Binding of a nanobody to a PRP5/DDX46/KHDC4 KH domain-containing protein

The target is the ATP-dependent RNA helicase PRP5/DDX46/KHDC4 KH domain-containing protein from Pentapetalae, possibly a single domain of it: MNGGYGVEELEINDFPQNARWRLTRKETLAPISEWTGAAISTRGQYFAPGRIPGPGERKLYLFIEGPNEQSAKKAKSELKRVLEDIMKQTLQSASHPGKNNFIETRLPSENGHEVA

The starting nanobody, numbered sequentially along its chain: QVQLQESGGGLVQPGGSLRLSCAASGSTSLIKYLGWYRQDPGKGRELVALIATNGFTIYAGSVKGRFTISRDNAKNTVYLEMSSLKPEDTAVYYCNAIRTTTSGGLIAFWGQGTQVTVSS

Here is the predicted structure of the unmutated complex.
């Protein structure tokens, strides 16, 4: 069950902006890194819908390294769980009848101003 | 335009099973998520389960472990396998498609709904 050095990846490029932003914040990643023992870093770059990565480029992803395979897999599982919770919140807004069917994916700003 | 057609609802005993299906047609190439919401009379719609084109799944906590969402990309069809059904699962189930816009936003489309009734 325990293996050597572990590496996992979680592609996040194709999730909405609010999800990508929340998954790359220190406040989200640090607790997961601490209790799993894995290091988590953001790699690649964001490609908007319709854009294709060029040679040597990768879509945005989380790179996960652990002292063993179980540590890295545990961290990936927790990141997936956090991502699922974020997406539930985001997509629950689709339940509002009478709206123009748009789903808000931008993060609210402090005091109502939009944060870039 | 995306059109959605649900099927598979009905009356079932507690503990029973049902399989819902939903076929998507029209401009389906930009659909990011397919799945199901449900609604009790007089209440808002609740997300039940969604599946992304890359296989990522989302479940409401109340159905996790009992419901399974899957999709057949060749048929543009999403399925909801419902097991261990409870009276509180009684609702109209709406198929839902969510597509991206070119600006990176999301737009939702809805089916007409199919009734699921779990009666003791």
């Amino acid at each position: 069950m325990n293996g050597g050095y572990g590496v996992e990846e979680l592609e996040i490029n194709d999730f909405p902006q609010n999800a990508r932003w929340r998954l790359t914040r220190k406040e989200t990643l640090a607790p997961i890194s601490e209790w799993t023992g894995a290091a988590i870093s953001t790699r690649g770059q964001y490609f908007a819908p319709g854009r294709i990565p060029g040679p040597g480029e990768r879509k945005l992803y989380l790179f996960i390294e652990g002292p063993n395979e179980q540590s890295a897999k545990k961290a990936k599982s927790e990141l997936k769980r956090v991502l699922e919770d974020i997406m539930k919140q985001t997509l629950q807004s689709a339940s509002h009848p009478g709206k123009n069917n748009f789903i808000e994916t931008r993060l609210p700003s402090e005091n109502g101003h939009e944060v870039a | 335009q995306v059109q959605l057609q649900e099927s598979g609802g009905g009356l079932v005993q507690p503990g029973g099973s049902l399989r819902l299906s939903c076929a998507a047609s029209g401009s389906t190439s930009l659909i990011k998520y397919l799945g199901w919401y449900r609604q009790d009379p007089g209440k808002g719609r609740e997300l039940v389960a969604l599946i992304a084109t890359n296989g990522f799944t989302i479940y409401a906590g109340s159905v996790k472990g009992r419901f399974t969402i899957s999709r057949d990309n060749a048929k543009n069809t999403v399925y909801l396998e419902m097991s261990s059904l409870k009276p509180e699962d009684t609702a109209v189930y709406y198929c839902n498609a969510i597509r991206t816009t070119t600006s990176g936003g999301l737009i939702a489309f809805w089916g007409q709904g199919t009734q699921v009734t779990v009666s003791s």

All structures and binding outcomes here come from prediction; none has been measured.

1. Should L106P and I107V be made, predicted recognition of the target deteriorates sharply. In the starting design, CDR3 residue L106 rests on target P16, I103 and T105 and pairs its backbone with that of I103, while binder I107 lies against target N101 and F102. The mutant has no reliable placement. Proline lacks an amide hydrogen and restricts the backbone, which may spoil the pairing, although the valine could also contribute.

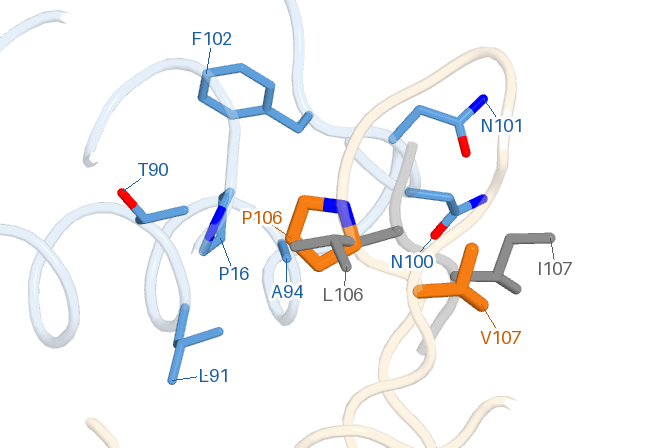
L106P and I107V near target P16, N101 and F102, with old side chains in gray, new ones in orange and target residues in blue. The close-ups each come from a single predicted structure, whose polar contacts are dashed; the text goes by what most predictions agree on, which may be fewer bonds.

2. G104N, made on the starting design, is predicted to be unfavorable. The CDR3 glycine only grazes target T105, and the asparagine mutant cannot be placed with confidence. So faint an original contact does not explain the loss.

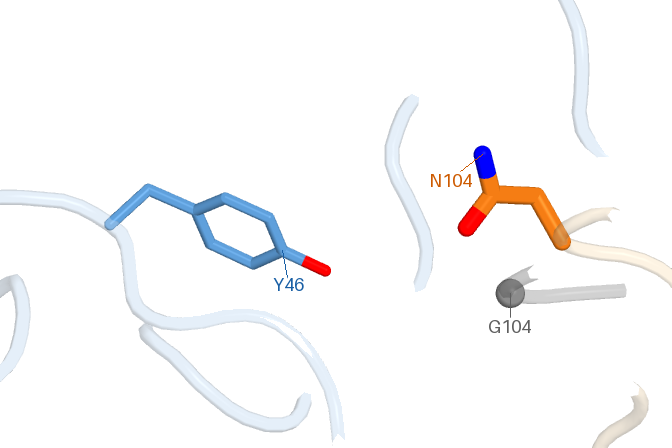
G104N near target Y46, with the mutant laid onto the earlier pose.

3. The reading on Y59R with L106Y is a probable loss in predicted affinity. Binder Y59, in CDR2, hydrogen-bonds through its backbone to E84 and K88 on a target helix. Arginine brings positive charge near that lysine, and tyrosine puts a broad ring where the CDR3 leucine fitted. Either might be responsible, and the model settles on no clear binding mode.

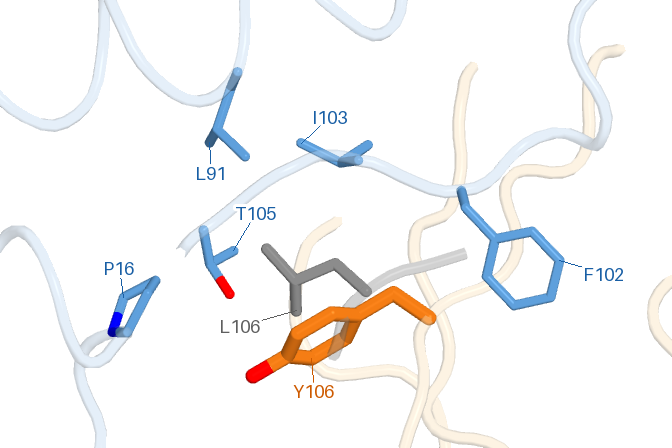
L106Y near target P16, F102, I103 and T105, superimposed on the earlier pose.

4. The L106V mutant's modelled grip on the target is looser than before, and its position is uncertain. Valine is still hydrophobic, but it is shorter and branches next to the backbone. Since this edit stands alone, it suggests that leucine's reach and shape matter against target P16, I103 and T105. The starting sequence remains the best design so far.

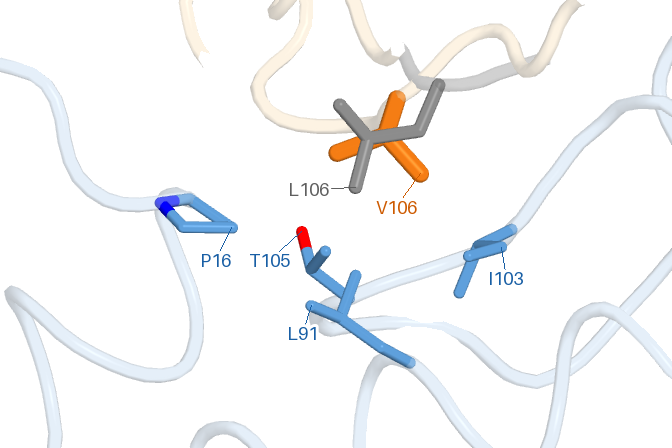
L106V with target P16, L91, I103 and T105.

5. With Y33K and I58L, recognition is expected to deteriorate greatly. Binder Y33, in CDR1, covers target M87 and L91, while I58, in CDR2, lies along E84, M87 and K88 of the same helix. No dependable complex emerges. Replacing a ring with a charged chain on a hydrophobic patch is the likelier cause, but the altered branching at binder position 58 is not tested separately.

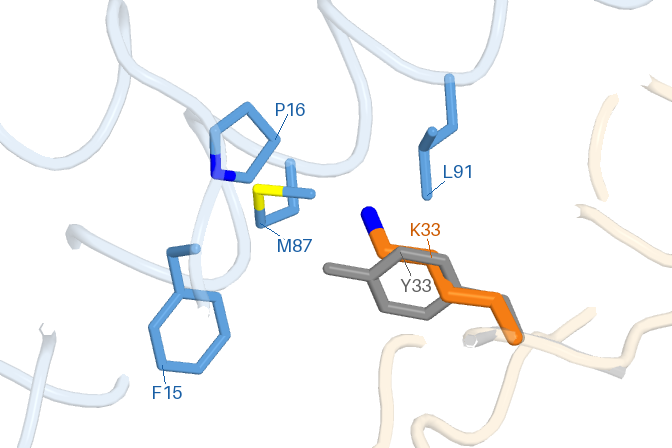
Y33K near target F15, P16, M87 and L91, overlaid on the earlier pose.

6. Y59H is computed to be favorable. Histidine keeps the backbone hydrogen bonds that tyrosine made to target E84 and K88, and elsewhere binder I107 loses its contact with target F102. These contacts do not account for the gain. The edit is carried forward into the best design so far.

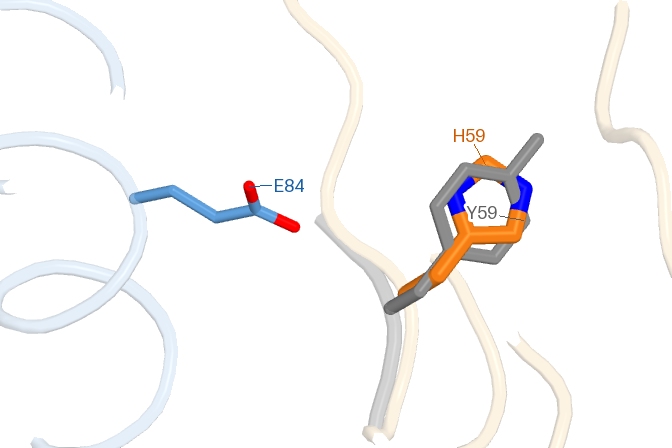
Y59H beside target E84.

7. For Y33F, I98F and L106N together, the prediction is a large loss in affinity. The binder shifts. Its F33 leaves target L91 for D14, F15 and P16 while keeping M87, and its F98 rests on target L91 where the isoleucine touched I103. Binder N106 meets target F102 but gives up the leucine's packing and backbone pairing, and framework L47 loses target L91 and Q92. Scattered new contacts evidently fail to compensate, though no single edit can be blamed.

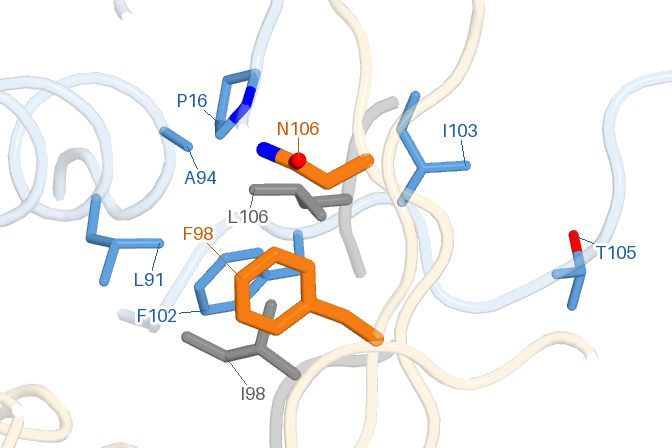
L106N and I98F with target P16, L91, F102, I103 and T105.

8. The K32N, H59Y and G104D mutant is predicted to grip about as tightly as the best design so far. Binder position 32, in CDR1, only brushes target D14 with either side chain, and position 59 keeps its backbone bonds. Binder D104 gains packing on target Q17 and a backbone hydrogen bond to T105, but hydrophobic contacts with target L91 and I103 are lost elsewhere. Gains and losses may cancel, and the edits are not kept.

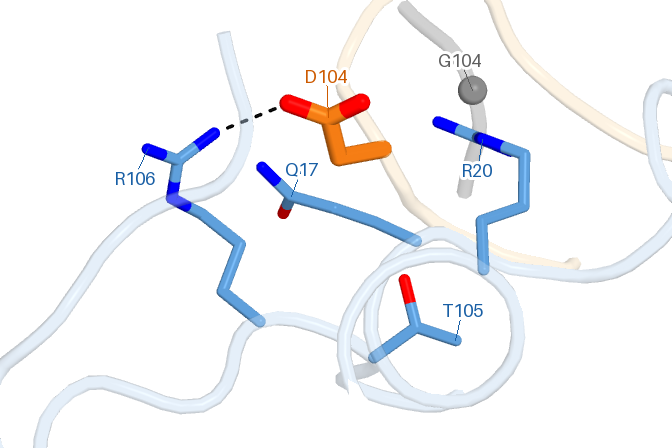
G104D with target Q17, R20, T105 and R106.

9. Should I58M, S103Q and L106Y be combined, modelled recognition falls steeply and no clear pose remains. Binder S103, in CDR3, has no stable contact to lose, whereas I58 sits on the target helix and L106 on target I103 and T105. Tyrosine at 106 again accompanies a loss, but flexible methionine may also fit the helix less well than isoleucine.

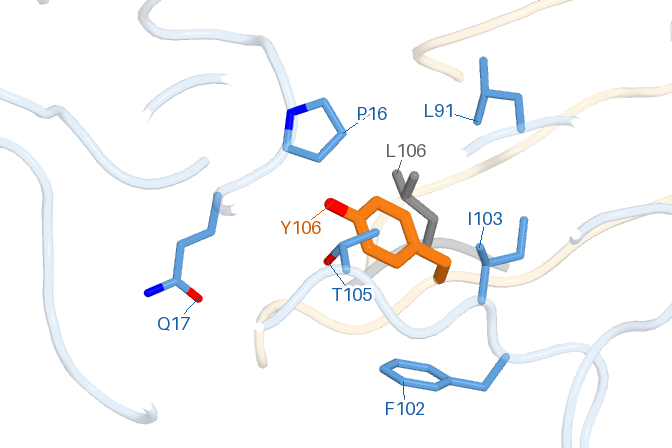
L106Y near target P16, F102, I103 and T105, laid onto the earlier pose.

10. K32S, T53S and H59Y have essentially no computed effect. Neither serine, in CDR1 or CDR2, holds a steady contact, and the tyrosine keeps the backbone bonds to target E84 and K88. Binder F56 gains target K80 and binder G104 bonds to target T105, while some packing on target L91 and I103 disappears. Binder positions 32 and 53 seem tolerant in this pose. The Y59H design stays in place.

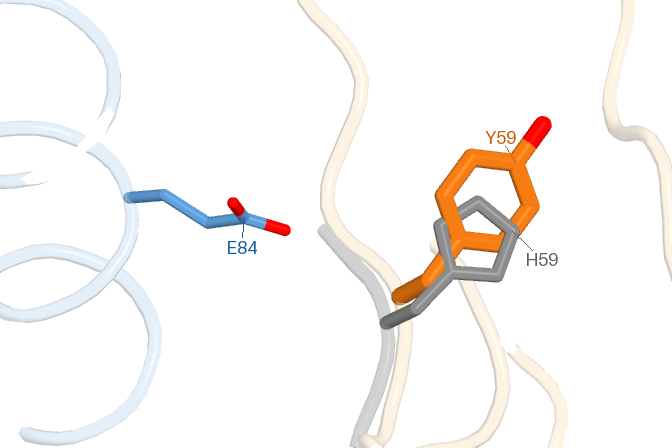
H59Y beside target E84.

11. The reading on F56Y, S103A and I107L is a probable steep drop in predicted affinity. Binder F56, in CDR2, nestles among target F15, L83, E84 and M87, and I107 touches target N101. The mutant cannot be placed reliably. An added hydroxyl could be costly in the largely nonpolar site around F56, although the CDR3 edits cloud that inference.

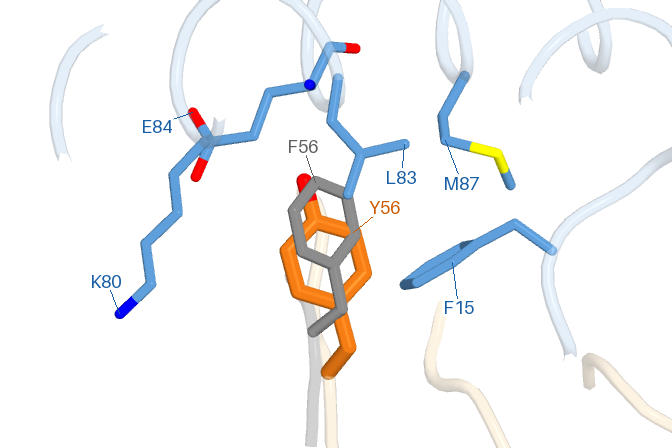
F56Y among target F15, K80, L83, E84 and M87.

12. With F56L and L106S, the modelled grip is far looser than before, with no convincing pose. Leucine offers less surface than the ring that covered target F15, L83 and M87, and small, polar serine cannot reproduce the packing on target I103 and T105. Two hydrophobic anchors are probably weakened at once.

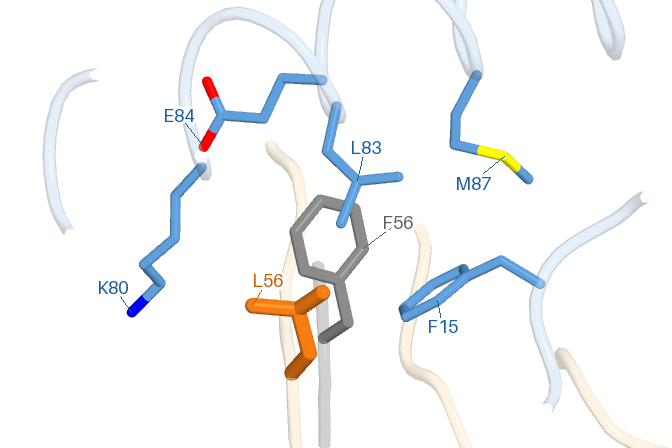
F56L among target F15, K80, L83, E84 and M87.

13. Should G105E be made alone, predicted recognition deteriorates severely. This CDR3 glycine lightly touches target F102 and T105, and the glutamate mutant has no trustworthy placement. In this arrangement of the loop, a long acidic side chain may be crowded or repelled by target E104.

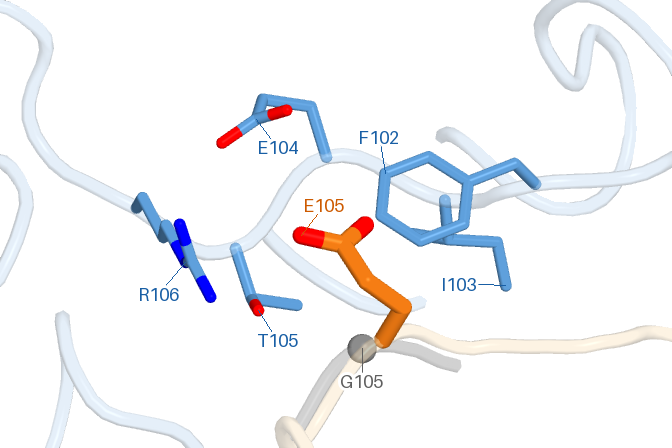
G105E near target F102, E104, T105 and R106, overlaid on the earlier pose.

14. T100I with G105E is predicted to be strongly unfavorable. In CDR3, I100 packs against target P49, which threonine hardly reached. Binder E105 forms a salt bridge with target R106 but also lies near the like charge of target E104. Binder Y33 trades target L91 for D14 and F15, and other packing on target L91 and I103 is lost. The salt bridge apparently cannot pay for these costs.

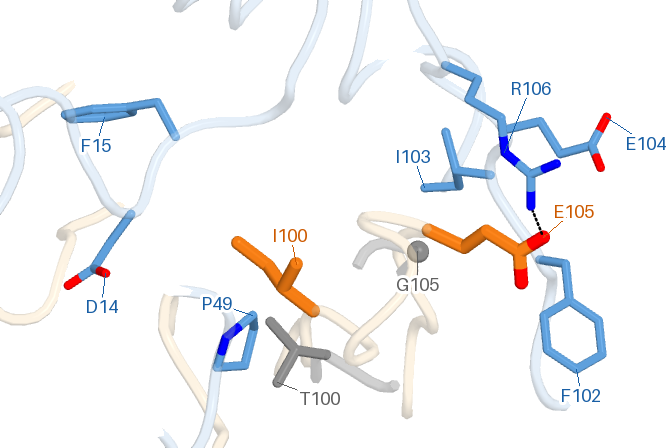
G105E and T100I with target P49, F102, E104 and R106.

15. For I58Q, L106H and A108H, the model indicates a large loss in affinity and gives no firm pose. Polar side chains replace binder I58 on the target helix and binder L106 on target I103 and T105. Histidine also replaces CDR3 residue A108, whose backbone pairs with target N101. Lost hydrophobic packing is a plausible cause, but the edits cannot be separated.

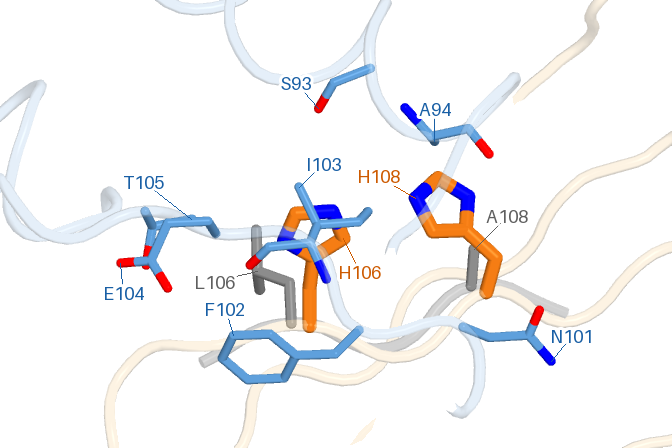
L106H and A108H near target N101, F102, I103 and T105, superimposed on the earlier pose.

16. The Y33F, T100I and A108H mutant's predicted grip is tighter than before. The binder shifts, bringing its F33 onto target F15 and M87 and its I100 onto target P16 and P49. Binder H108 packs on target I103 in place of alanine's backbone pairing with N101. In CDR1, L30 gains target P49 and K32 forms a salt bridge with target D14, while framework contacts with target L91 and Q92 are lost. Each edit has appeared in a losing mutant, so the benefit probably depends on the combination. All three are carried forward.

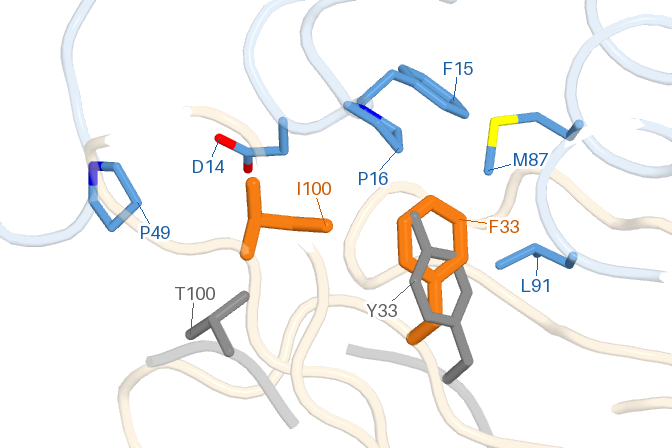
Y33F and T100I with target F15, P16, P49 and M87.

17. Should L30F be added, recognition is expected to continue much as it is. The CDR1 leucine touches target P49, and phenylalanine extends that contact to G50. Extra surface on this target loop seems to bring little, and leucine is retained.

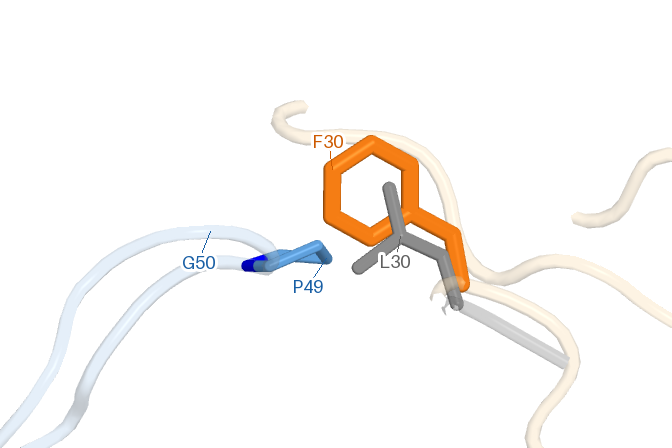
L30F against target P49 and G50.

18. F56N, S103F and I107L are computed to be unfavorable. Binder N56 hydrogen-bonds to the backbone of target K80 and still touches K80 and L83, but loses the ring's contacts with F15 and E84. Neither binder F103 nor L107 finds a steady partner. The pose moves, parting binder L30 from target P49 and binder L106 from target P16. A hydrogen bond may be a poor exchange for aromatic packing, though the other edits could share the blame.

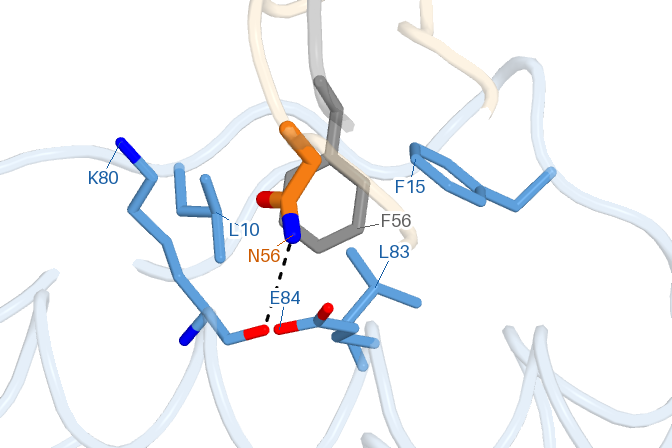
F56N with target F15, K80, L83 and E84.

19. The reading on G104D with G105E is a probable gain in predicted affinity. Where glycine only skimmed target P16 and Q17, binder D104 packs on P16, Q17 and P108, hydrogen-bonds to the backbone of Q17 and forms a salt bridge with R20. Binder E105 has no steady contact, so the shifted pose may spare it the earlier conflict. Binder F33 also gains target P16, A52 gains target F15, and T53 bonds to target D14. The contacts point to the aspartate, but no mutant isolates it. Both edits are kept.

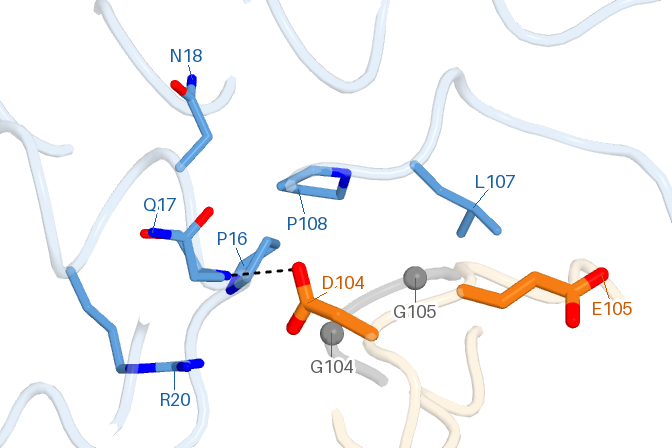
G104D and G105E with target P16, Q17, R20 and P108.

The best design overall carries Y33F, Y59H, T100I, G104D, G105E and A108H. It is predicted to bind far better than the starting design, with a confidently modelled interface.

Its sequence is: QVQLQESGGGLVQPGGSLRLSCAASGSTSLIKFLGWYRQDPGKGRELVALIATNGFTIHAGSVKGRFTISRDNAKNTVYLEMSSLKPEDTAVYYCNAIRITTSDELIHFWGQGTQVTVSS

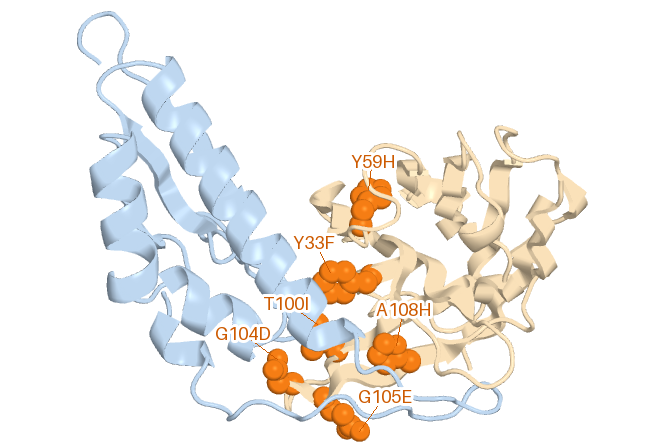
The whole final complex, with the target in pale blue, the binder in pale orange and side chains that differ from the start as orange spheres.

The predictions favor a binder that covers the target's F15 and P16, together with L83, M87 and L91 on the helix, with well-fitted hydrophobic side chains. Binder F33 and F56 supply aromatic rings, I58, L50 and I98 lie on the helix, and I100 and L106 meet P16. Binder I107 and H108 hold target F102 and I103. Around this core the models favor complementary charges, pairing binder K32 with target D14, K64 with target E84, and D104 with target R20. Hydrogen bonds from binder Y37 to the backbone of target L91, and from the backbone of binder H59 to target E84, persist in the final complex.

The predictions argue against replacing binder L106, where even valine alone loses ground. Every mutant altering F56, I58 or I107, or placing lysine at 33, also fares worse, though always with other edits present. Extra bulk at binder position 30 brings no clear benefit. Acidic residues in CDR3 depend on the pose: the models favor an aspartate that reaches target R20, and disfavor a glutamate held near target E104.